Scientist: The target is a bacterial winged helix-turn-helix transcriptional regulator: MTDTTAPNAPSNGLSGGTNVGPRASWTFLTNHAHVLVCLAEEPDIRGRDIADRVGITERAAQAIIADLAAEGYITRTREGRRNRYEVHAAAPLRHELEHDTTVGELLVTLGRLAPLPPSTSR

The starting minibinder is: PLSHEQLINIVLTMQIDPDGRPPSYEELSYMRYDDLDRIIDRLMALEDEPDSDAEYAAVVADAKAIAEERRRAAAQ

In silico complex, binder last:
Amino acid sequence: MTDTTAPNAPSNGLSGGTNVGPRASWTFLTNHAHVLVCLAEEPDIRGRDIADRVGITERAAQAIIADLAAEGYITRTREGRRNRYEVHAAAPLRHELEHDTTVGELLVTLGRLAPLPPSTSR
Amino acid sequence: PLSHEQLINIVLTMQIDPDGRPPSYEELSYMRYDDLDRIIDRLMALEDEPDSDAEYAAVVADAKAIAEERRRAAAQ
């Protein structure tokens, strides 16, 4: 019982709940990446549904959306009665170790975006 | 728990496309944490409501009124 539970993993993590017992303490991707996956798959998704899918509070989901918007990774608009999100696929990932990869390349690799014309990264 | 600045940024992001003058960062900065928290709850609830433009405008107006009252109190 010494593992620290990480806030960025859902209780039923997509990668976790397999044959290795509870792995809720960490995931390979942050919750910012998980939110990007949600927005790419369903551009008019509601904040509560993001929260449920990622396994975080609705307030935390809104904070992540605000981070992504402020850094130029998404644009939120209102179309009729729903928010709609545009994910900026050409934007490079933030960490120096990841900087040669774009958001679009990540999402294609995860099977959440149809292959489109290749980005300018390798 | 989120910081006061994070709550302000949530409100700013949720107000991206209003027709009027949305509250500014400075205006929102006068609001107390609990007031920002309640405004965010109202904005989140509106995601579930069809035809919510009038309610959205009312939430924005309430935020501005709270912010102005706090600014005025701080100037005394």
């Amino acid at each position: 019982m010494t593992d620290t539970t990480a806030p960025n993993a859902p209780s039923n993590g997509l990668s976790g709940g397999t044959n290795v017992g509870p792995r809720a303490s960490w995931t390979f991707l942050t919750n910012h990446a998980h939110v990007l996956v949600c927005l790419a798959e369903e551009p008019d998704i509601r904040g509560r549904d993001i929260a449920d899918r990622v396994g975080i509070t609705e307030r935390a989901a809104q904070a992540i959306i605000a981070d992504l918007a402020a850094e130029g990774y998404i644009t939120r608009t209102r179309e009729g009665r729903r928010n709609r999100y545009e994910v900026h696929a050409a934007a490079p990932l933030r960490h120096e170790l990841e900087h040669d990869t774009t958001v679009g390349e990540l999402l294609v690799t995860l099977g959440r975006l149809a292959p489109l014309p290749p980005s300018t990264s390798r | 728990p989120l910081s006061h600045e994070q709550l302000i940024n949530i409100v700013l992001t949720m107000q991206i496309d209003p027709d009027g003058r949305p509250p500014s960062y400075e205006e929102l900065s006068y609001m107390r944490y609990d007031d920002l928290d309640r405004i965010i709850d109202r904005l989140m609830a509106l995601e579930d409501e069809p035809d919510s433009d009038a309610e959205y405008a009312a939430v924005v107006a309430d935020a501005k009124a709270i912010a102005e009252e706090r600014r005025r109190a701080a100037a005394q």

Colleague: All the structures and binding effects we discuss come from computer predictions, not laboratory measurements.

Scientist: Is the M14Y design predicted to bind the target more strongly?

Colleague: Yes, and it becomes the template. Met14, in a binder loop, rests against the target's Gln62 and Arg76. Tyrosine keeps both neighbours and gains a hydrogen bond to Gln62, though the backbone bond to Arg76 goes. A ring with a polar tip may suit these long polar side chains.

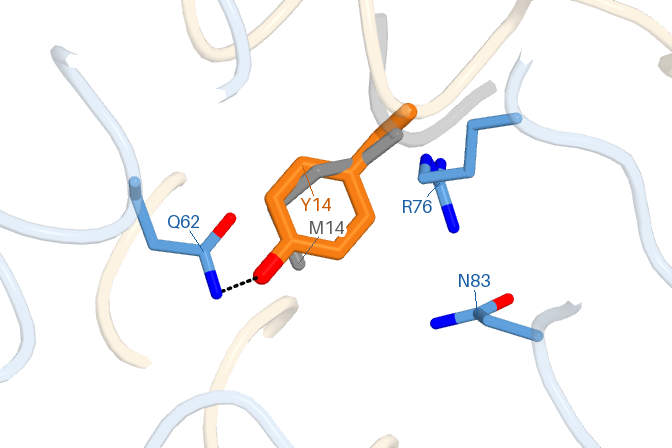
M14Y beside target Gln62, Arg76 and Asn83, with the old side chain gray, the new one orange and target residues blue. Here and below, any dashes link polar atoms that lie close in one sampled model; the text follows the consensus of the predictions, so the two can differ.

Scientist: Would I10L, I16L and E47R together bind less well than the template?

Colleague: Yes, far less well, the prediction says, with no reliable placement. In the template, Ile10 on the first helix sits against target Gln62 and Ala63, Ile16 has no stable partner, and Glu47 hydrogen-bonds to target Gln62 and the Gly47 backbone. A positive charge near the target's arginines could hurt, as could reshaping position 10.

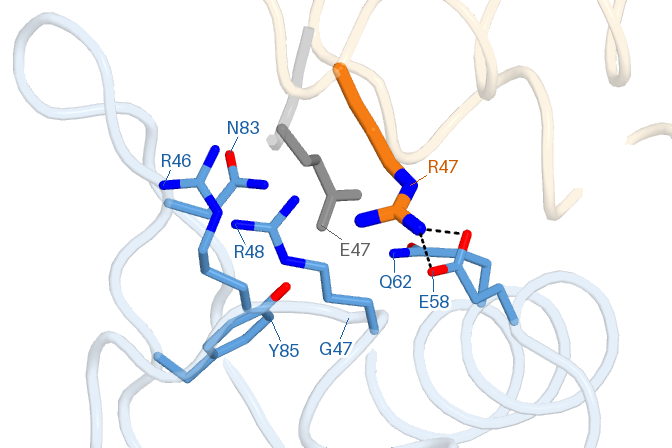
E47R with target Arg46, Gly47, Arg48, Glu58 and Gln62.

Scientist: How do L2M, P50K and D51E change affinity?

Colleague: They probably lower it. Binder Met2 covers target Arg59 and Ala63 as leucine does, loop residue 51 stays marginal, and Lys50 leans on target Arg81. That pairs like charges, and binder Asp48 loses its salt bridge to target Arg48. Either might contribute.

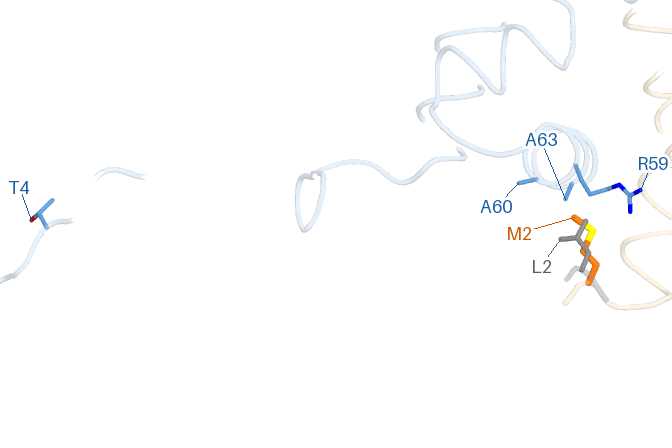
L2M near target Arg59, Ala60 and Ala63.

Scientist: Claim: E47P, P50A and D53S make a better binder than the template. Agree or disagree?

Colleague: Disagree; predicted binding is far worse. Pro47, in the third helix, loses the glutamate's hydrogen bonds and may distort the backbone. Ser53 gives up a salt bridge to target Arg78, while position 50 still only grazes Arg81. Removing two acids seems a poor match for this arginine-rich surface.

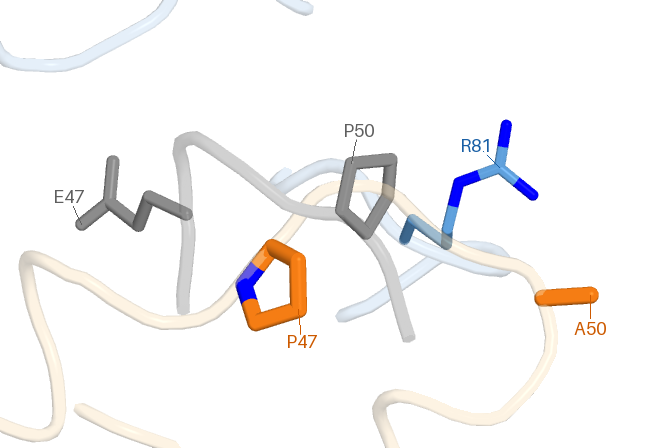
E47P and P50A near target Arg81, with the old binder superposed on the new pose.

Scientist: Is the design with T13Y, I16N and S52G predicted to bind more strongly?

Colleague: Yes, and all three enter the template. Binder Thr13 touches target Ala66 and Arg76; tyrosine instead reaches Ala69 and Ala70, whose small side chains leave room for a ring. Asn16, unlike isoleucine, settles against target Thr75 and pairs backbone to backbone with Arg76, in a strand. Gly52 remains peripheral. The credit can't be divided, but Tyr14 loses its Gln62 contact, so that bond looks dispensable.

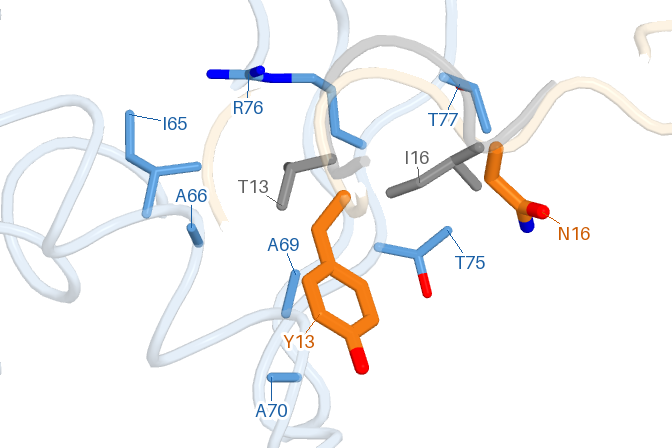
T13Y and I16N with target Ala66, Ala69, Ala70, Thr75 and Arg76.

Scientist: Would Y14L, Y56W and E68A bind less well than this template?

Colleague: Yes, much less well in the model. Leu14 keeps a backbone bond to target Arg76 but packs against Gln62 instead, and binder Asn16 loses its strand pairing. On the fourth helix, Trp56 newly reaches target Arg78, while position 68 stays out of contact. The disturbed loop may outweigh that gain.

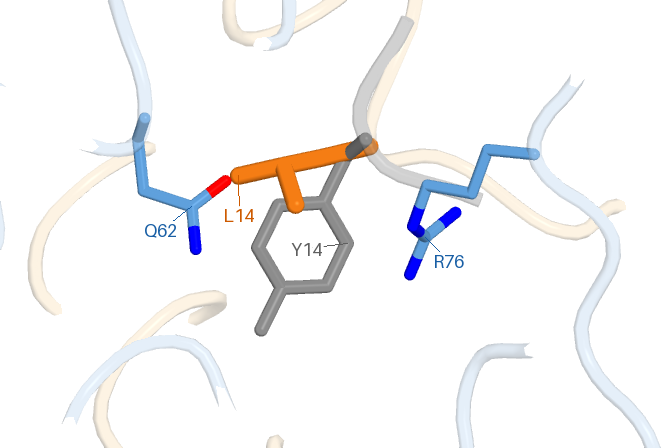
Y14L with target Gln62 and Arg76, the old binder overlaid on the new pose.

Scientist: How do Y14L, M44E and Y56W change affinity?

Colleague: They probably lower it sharply. Leu14 and Trp56 behave as before, and Asn16 again comes unpaired. In the third helix, Met44 lies against target Glu58 and Gln62; glutamate there forms a salt bridge with Arg59 but sits near the like-charged Glu58.

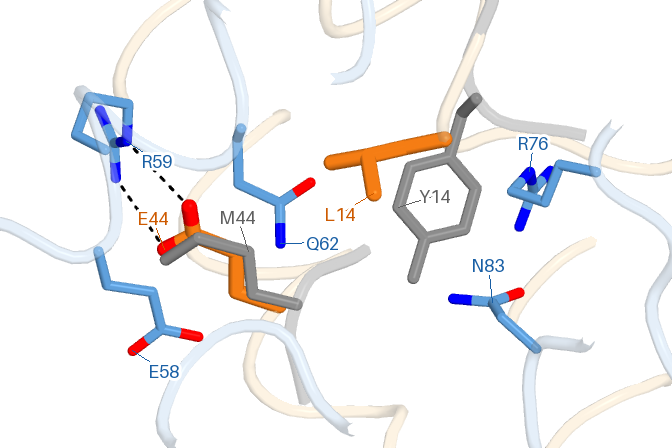
M44E and Y14L with target Glu58, Arg59, Gln62 and Arg76.

Scientist: Claim: Y14L, M44E and D53E improve on the template. Agree or disagree?

Colleague: Disagree; the prediction is far worse, with no trustworthy pose to inspect. Glu53 lengthens the acid that pairs with target Arg78. Since position 56 is untouched here, suspicion falls on losing the Tyr14 ring beside target Arg76.

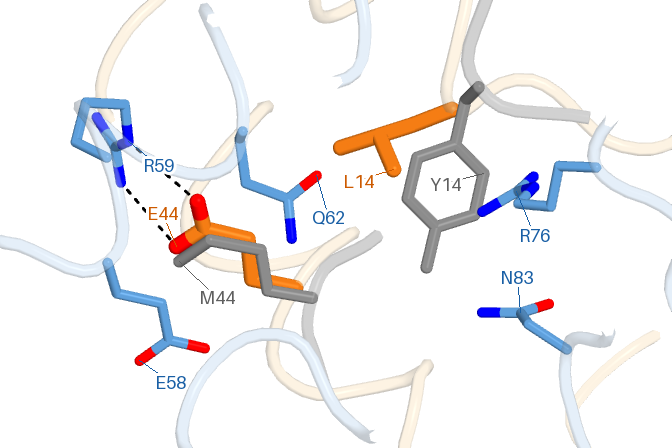
M44E and Y14L shown with target Glu58, Arg59, Gln62, Arg76 and Asn83.

Scientist: Is the design with Y14L, Q15Y and Y56W predicted to bind more strongly?

Colleague: No, far more weakly, and its docking is again uncertain. The template's Gln15 only brushes target Arg76 and Arg78, so there is little to lose there. Every design with Leu14 fares badly, although that mutation never appears alone.

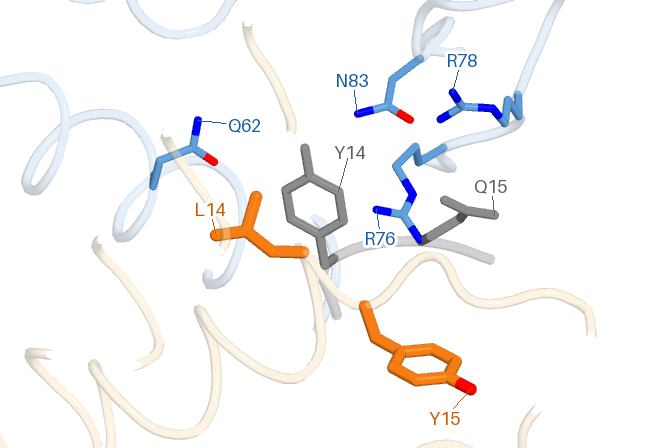
Y14L and Q15Y with target Gln62, Arg76, Arg78 and Asn83.

Scientist: Would Q15Y, M44E and P50E bind less well than the template?

Colleague: No, they are expected to bind better, and the template takes all three. Where glutamine hardly engages, Tyr15 lies across target Arg76, Thr77, Arg78 and Asn83, hydrogen-bonding to Asn83. Glu44 keeps methionine's packing and adds the Arg59 salt bridge, despite nearby Glu58. Glu50, like proline, just skims target Arg81. So Q15Y and M44E can both belong to an improvement, which casts further suspicion on Leu14.

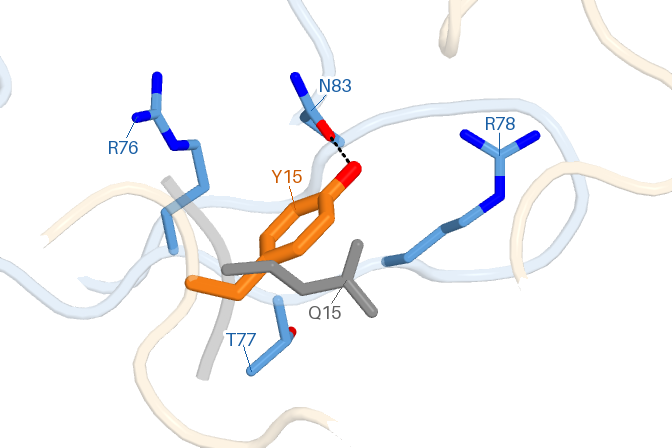
Q15Y with target Arg76, Thr77, Arg78 and Asn83.

Scientist: How do L2F, I10V and D17Y change affinity?

Colleague: They probably reduce it greatly. Phe2 adds target Ala60 to leucine's contacts, Val10 keeps isoleucine's partners, and loop residue 17 remains marginal. But the binder shifts, and Tyr14 and Tyr15 stop packing against target Arg76. Altered bulk against the target helix may pull the loop out of position.

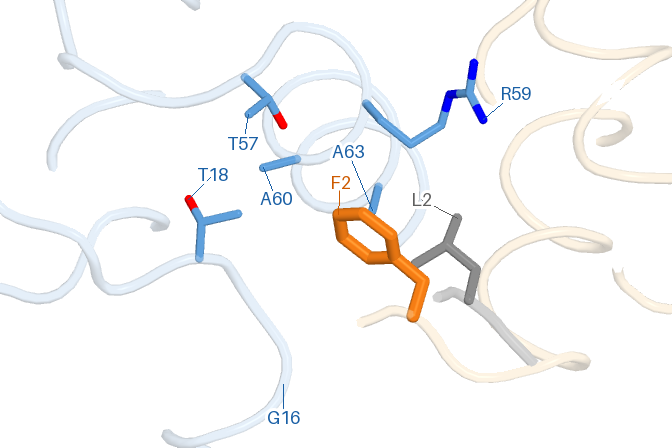
L2F near target Arg59, Ala60 and Ala63.

Scientist: Claim: Y15Q, N16Q and E50Y beat the template. Agree or disagree?

Colleague: Disagree; modelled binding is much worse, and no convincing complex emerges. The design removes the Tyr15 ring, lengthens Asn16 where it meets target Thr75 and Arg76, and swaps a peripheral acid for a ring. The first two seem likelier causes, as both alter the loop holding the strand.

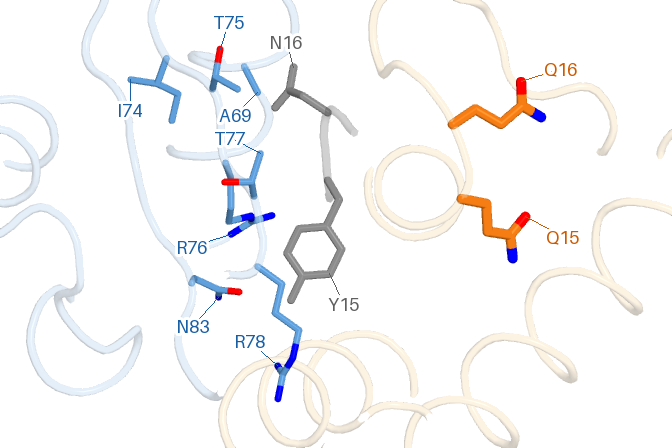
Y15Q and N16Q with target Thr75, Arg76, Thr77, Arg78 and Asn83, the variant superposed on the template's pose.

Scientist: Is the design with Y15S, E47Y and G52D predicted to bind more strongly?

Colleague: No, much more weakly, without a dependable pose. Serine is too small to span the surface under Tyr15. Tyr47 replaces the acid that touches target Arg46 and bonds to the Gly47 backbone, and Asp52 adds a side chain near Arg78. Their effects can't be separated.

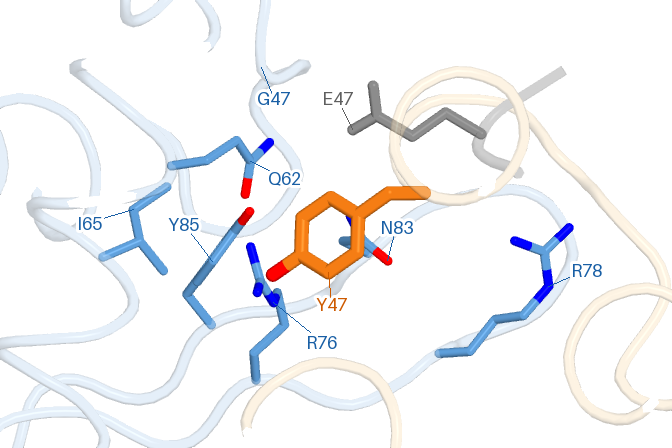
E47Y with target Gly47, Gln62, Arg76, Arg78 and Asn83, the variant overlaid on the template's pose.

Scientist: Would Y15E alone bind less well than the template?

Colleague: Yes, by a wide predicted margin. Glu15 forms a salt bridge with target Arg78 but gives up tyrosine's contacts with Arg76, Thr77 and Asn83. Broad coverage apparently matters more here than matching charge.

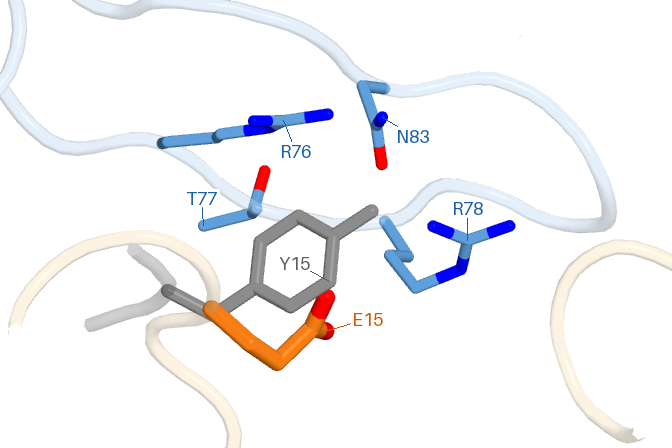
Y15E with target Arg76, Thr77, Arg78 and Asn83.

Scientist: How does I10M change affinity?

Colleague: It probably lowers it a great deal. Methionine still meets target Gln62 and Ala63, yet binder Tyr14 and Tyr15 lose their packing against Arg76, as in the Val10 design. The compact, branched isoleucine may set the spacing that positions the loop.

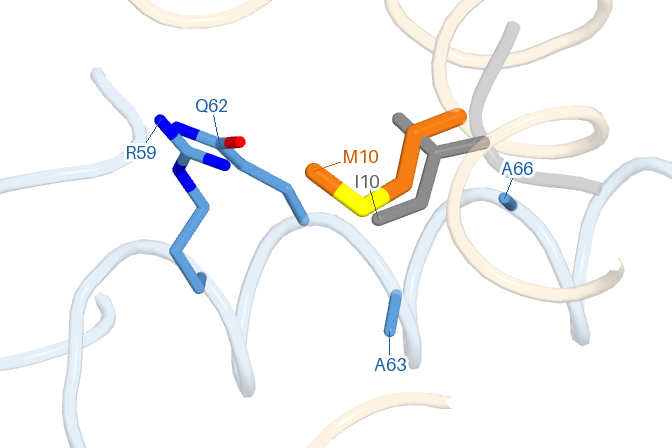
I10M with target Arg59, Gln62, Ala63 and Ala66.

Scientist: Claim: Y14E, Y15W and E49Y make a better binder. Agree or disagree?

Colleague: Disagree; computed binding is far worse. Glu14 gains a salt bridge to target Arg76 and a hydrogen bond to Asn83, but Trp15 finds no lasting contact and Asn16 comes unpaired. Loop residue 49 also loses its backbone bond to target Arg78. In this combination, a larger ring doesn't reproduce Tyr15's fit.

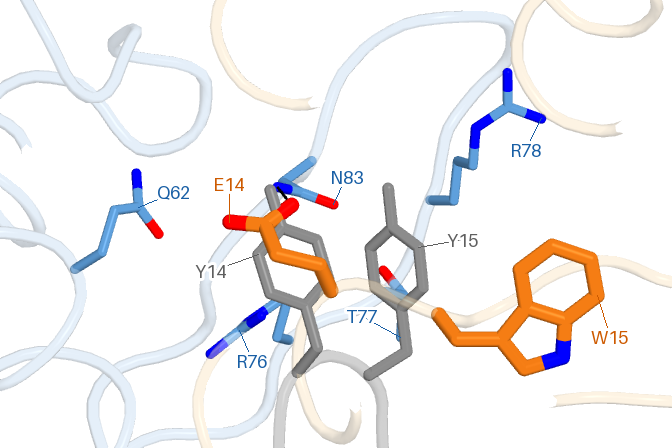
Y14E and Y15W with target Gln62, Arg76, Thr77, Arg78 and Asn83.

Scientist: Is L7K predicted to bind more strongly?

Colleague: No, it appears comparable, so the template stays. Leu7, on the first helix, scarcely reaches target Arg59, and lysine has no consistent partner. Binder Tyr14 gains a hydrogen bond to target Asn83 without evident benefit. Position 7 seems to lie outside the working interface.

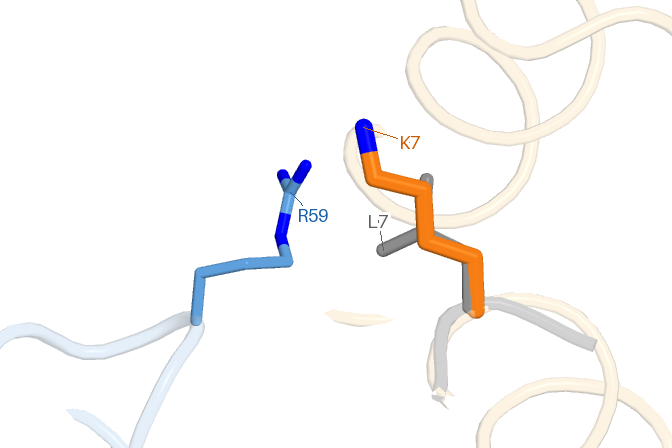
L7K near target Arg59.

Scientist: Would I10Q bind less well than the template?

Colleague: Yes, far less well by prediction, and the model cannot place it confidently. A polar amide replaces the hydrophobic contact with target Gln62 and Ala63. Since methionine also fares badly, both shape and hydrophobicity probably count.

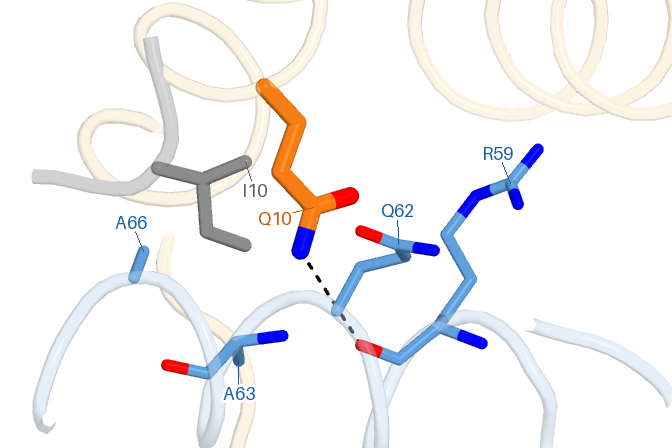
I10Q with target Arg59, Gln62, Ala63 and Ala66.

Scientist: Which design is best overall?

Colleague: The one carrying T13Y, M14Y, Q15Y, I16N, M44E, P50E and S52G, with a confidently modelled interface and far better predicted binding than the start: PLSHEQLINIVLYYYNDPDGRPPSYEELSYMRYDDLDRIIDRLEALEDEEDGDAEYAAVVADAKAIAEERRRAAAQ

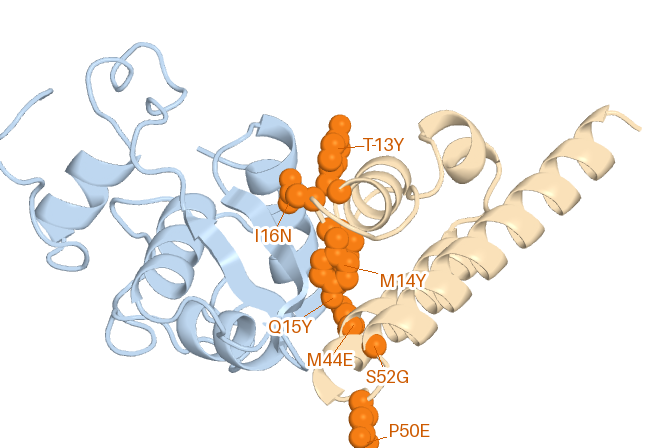
The final complex, with the target pale blue, the binder pale orange and side chains that differ from the start as orange spheres.

Scientist: What does this target want from a binder?

Colleague: The predictions favor a loop fitted to the target strand from Thr75 to Arg78, with tyrosines at binder positions 14 and 15 against Arg76 and Asn16 pairing with its backbone. Against the target helix, they favor isoleucine at 10, with Leu2, Tyr13 and Ile40 supplying further packing. Acids complete the interface: binder Asp37, Asp41 and Glu44 surround target Arg59, while Glu47 and Asp48 meet Arg46.

The support is firmest for Ile10, Tyr14 and Tyr15, where single mutations show an effect; the rest comes from combinations or contacts alone. The predictions argue against replacing Ile10, trading either loop tyrosine for a salt bridge, or removing the acids at 47 and 53. New contacts don't seem to compensate when the loop loses its hold on the strand.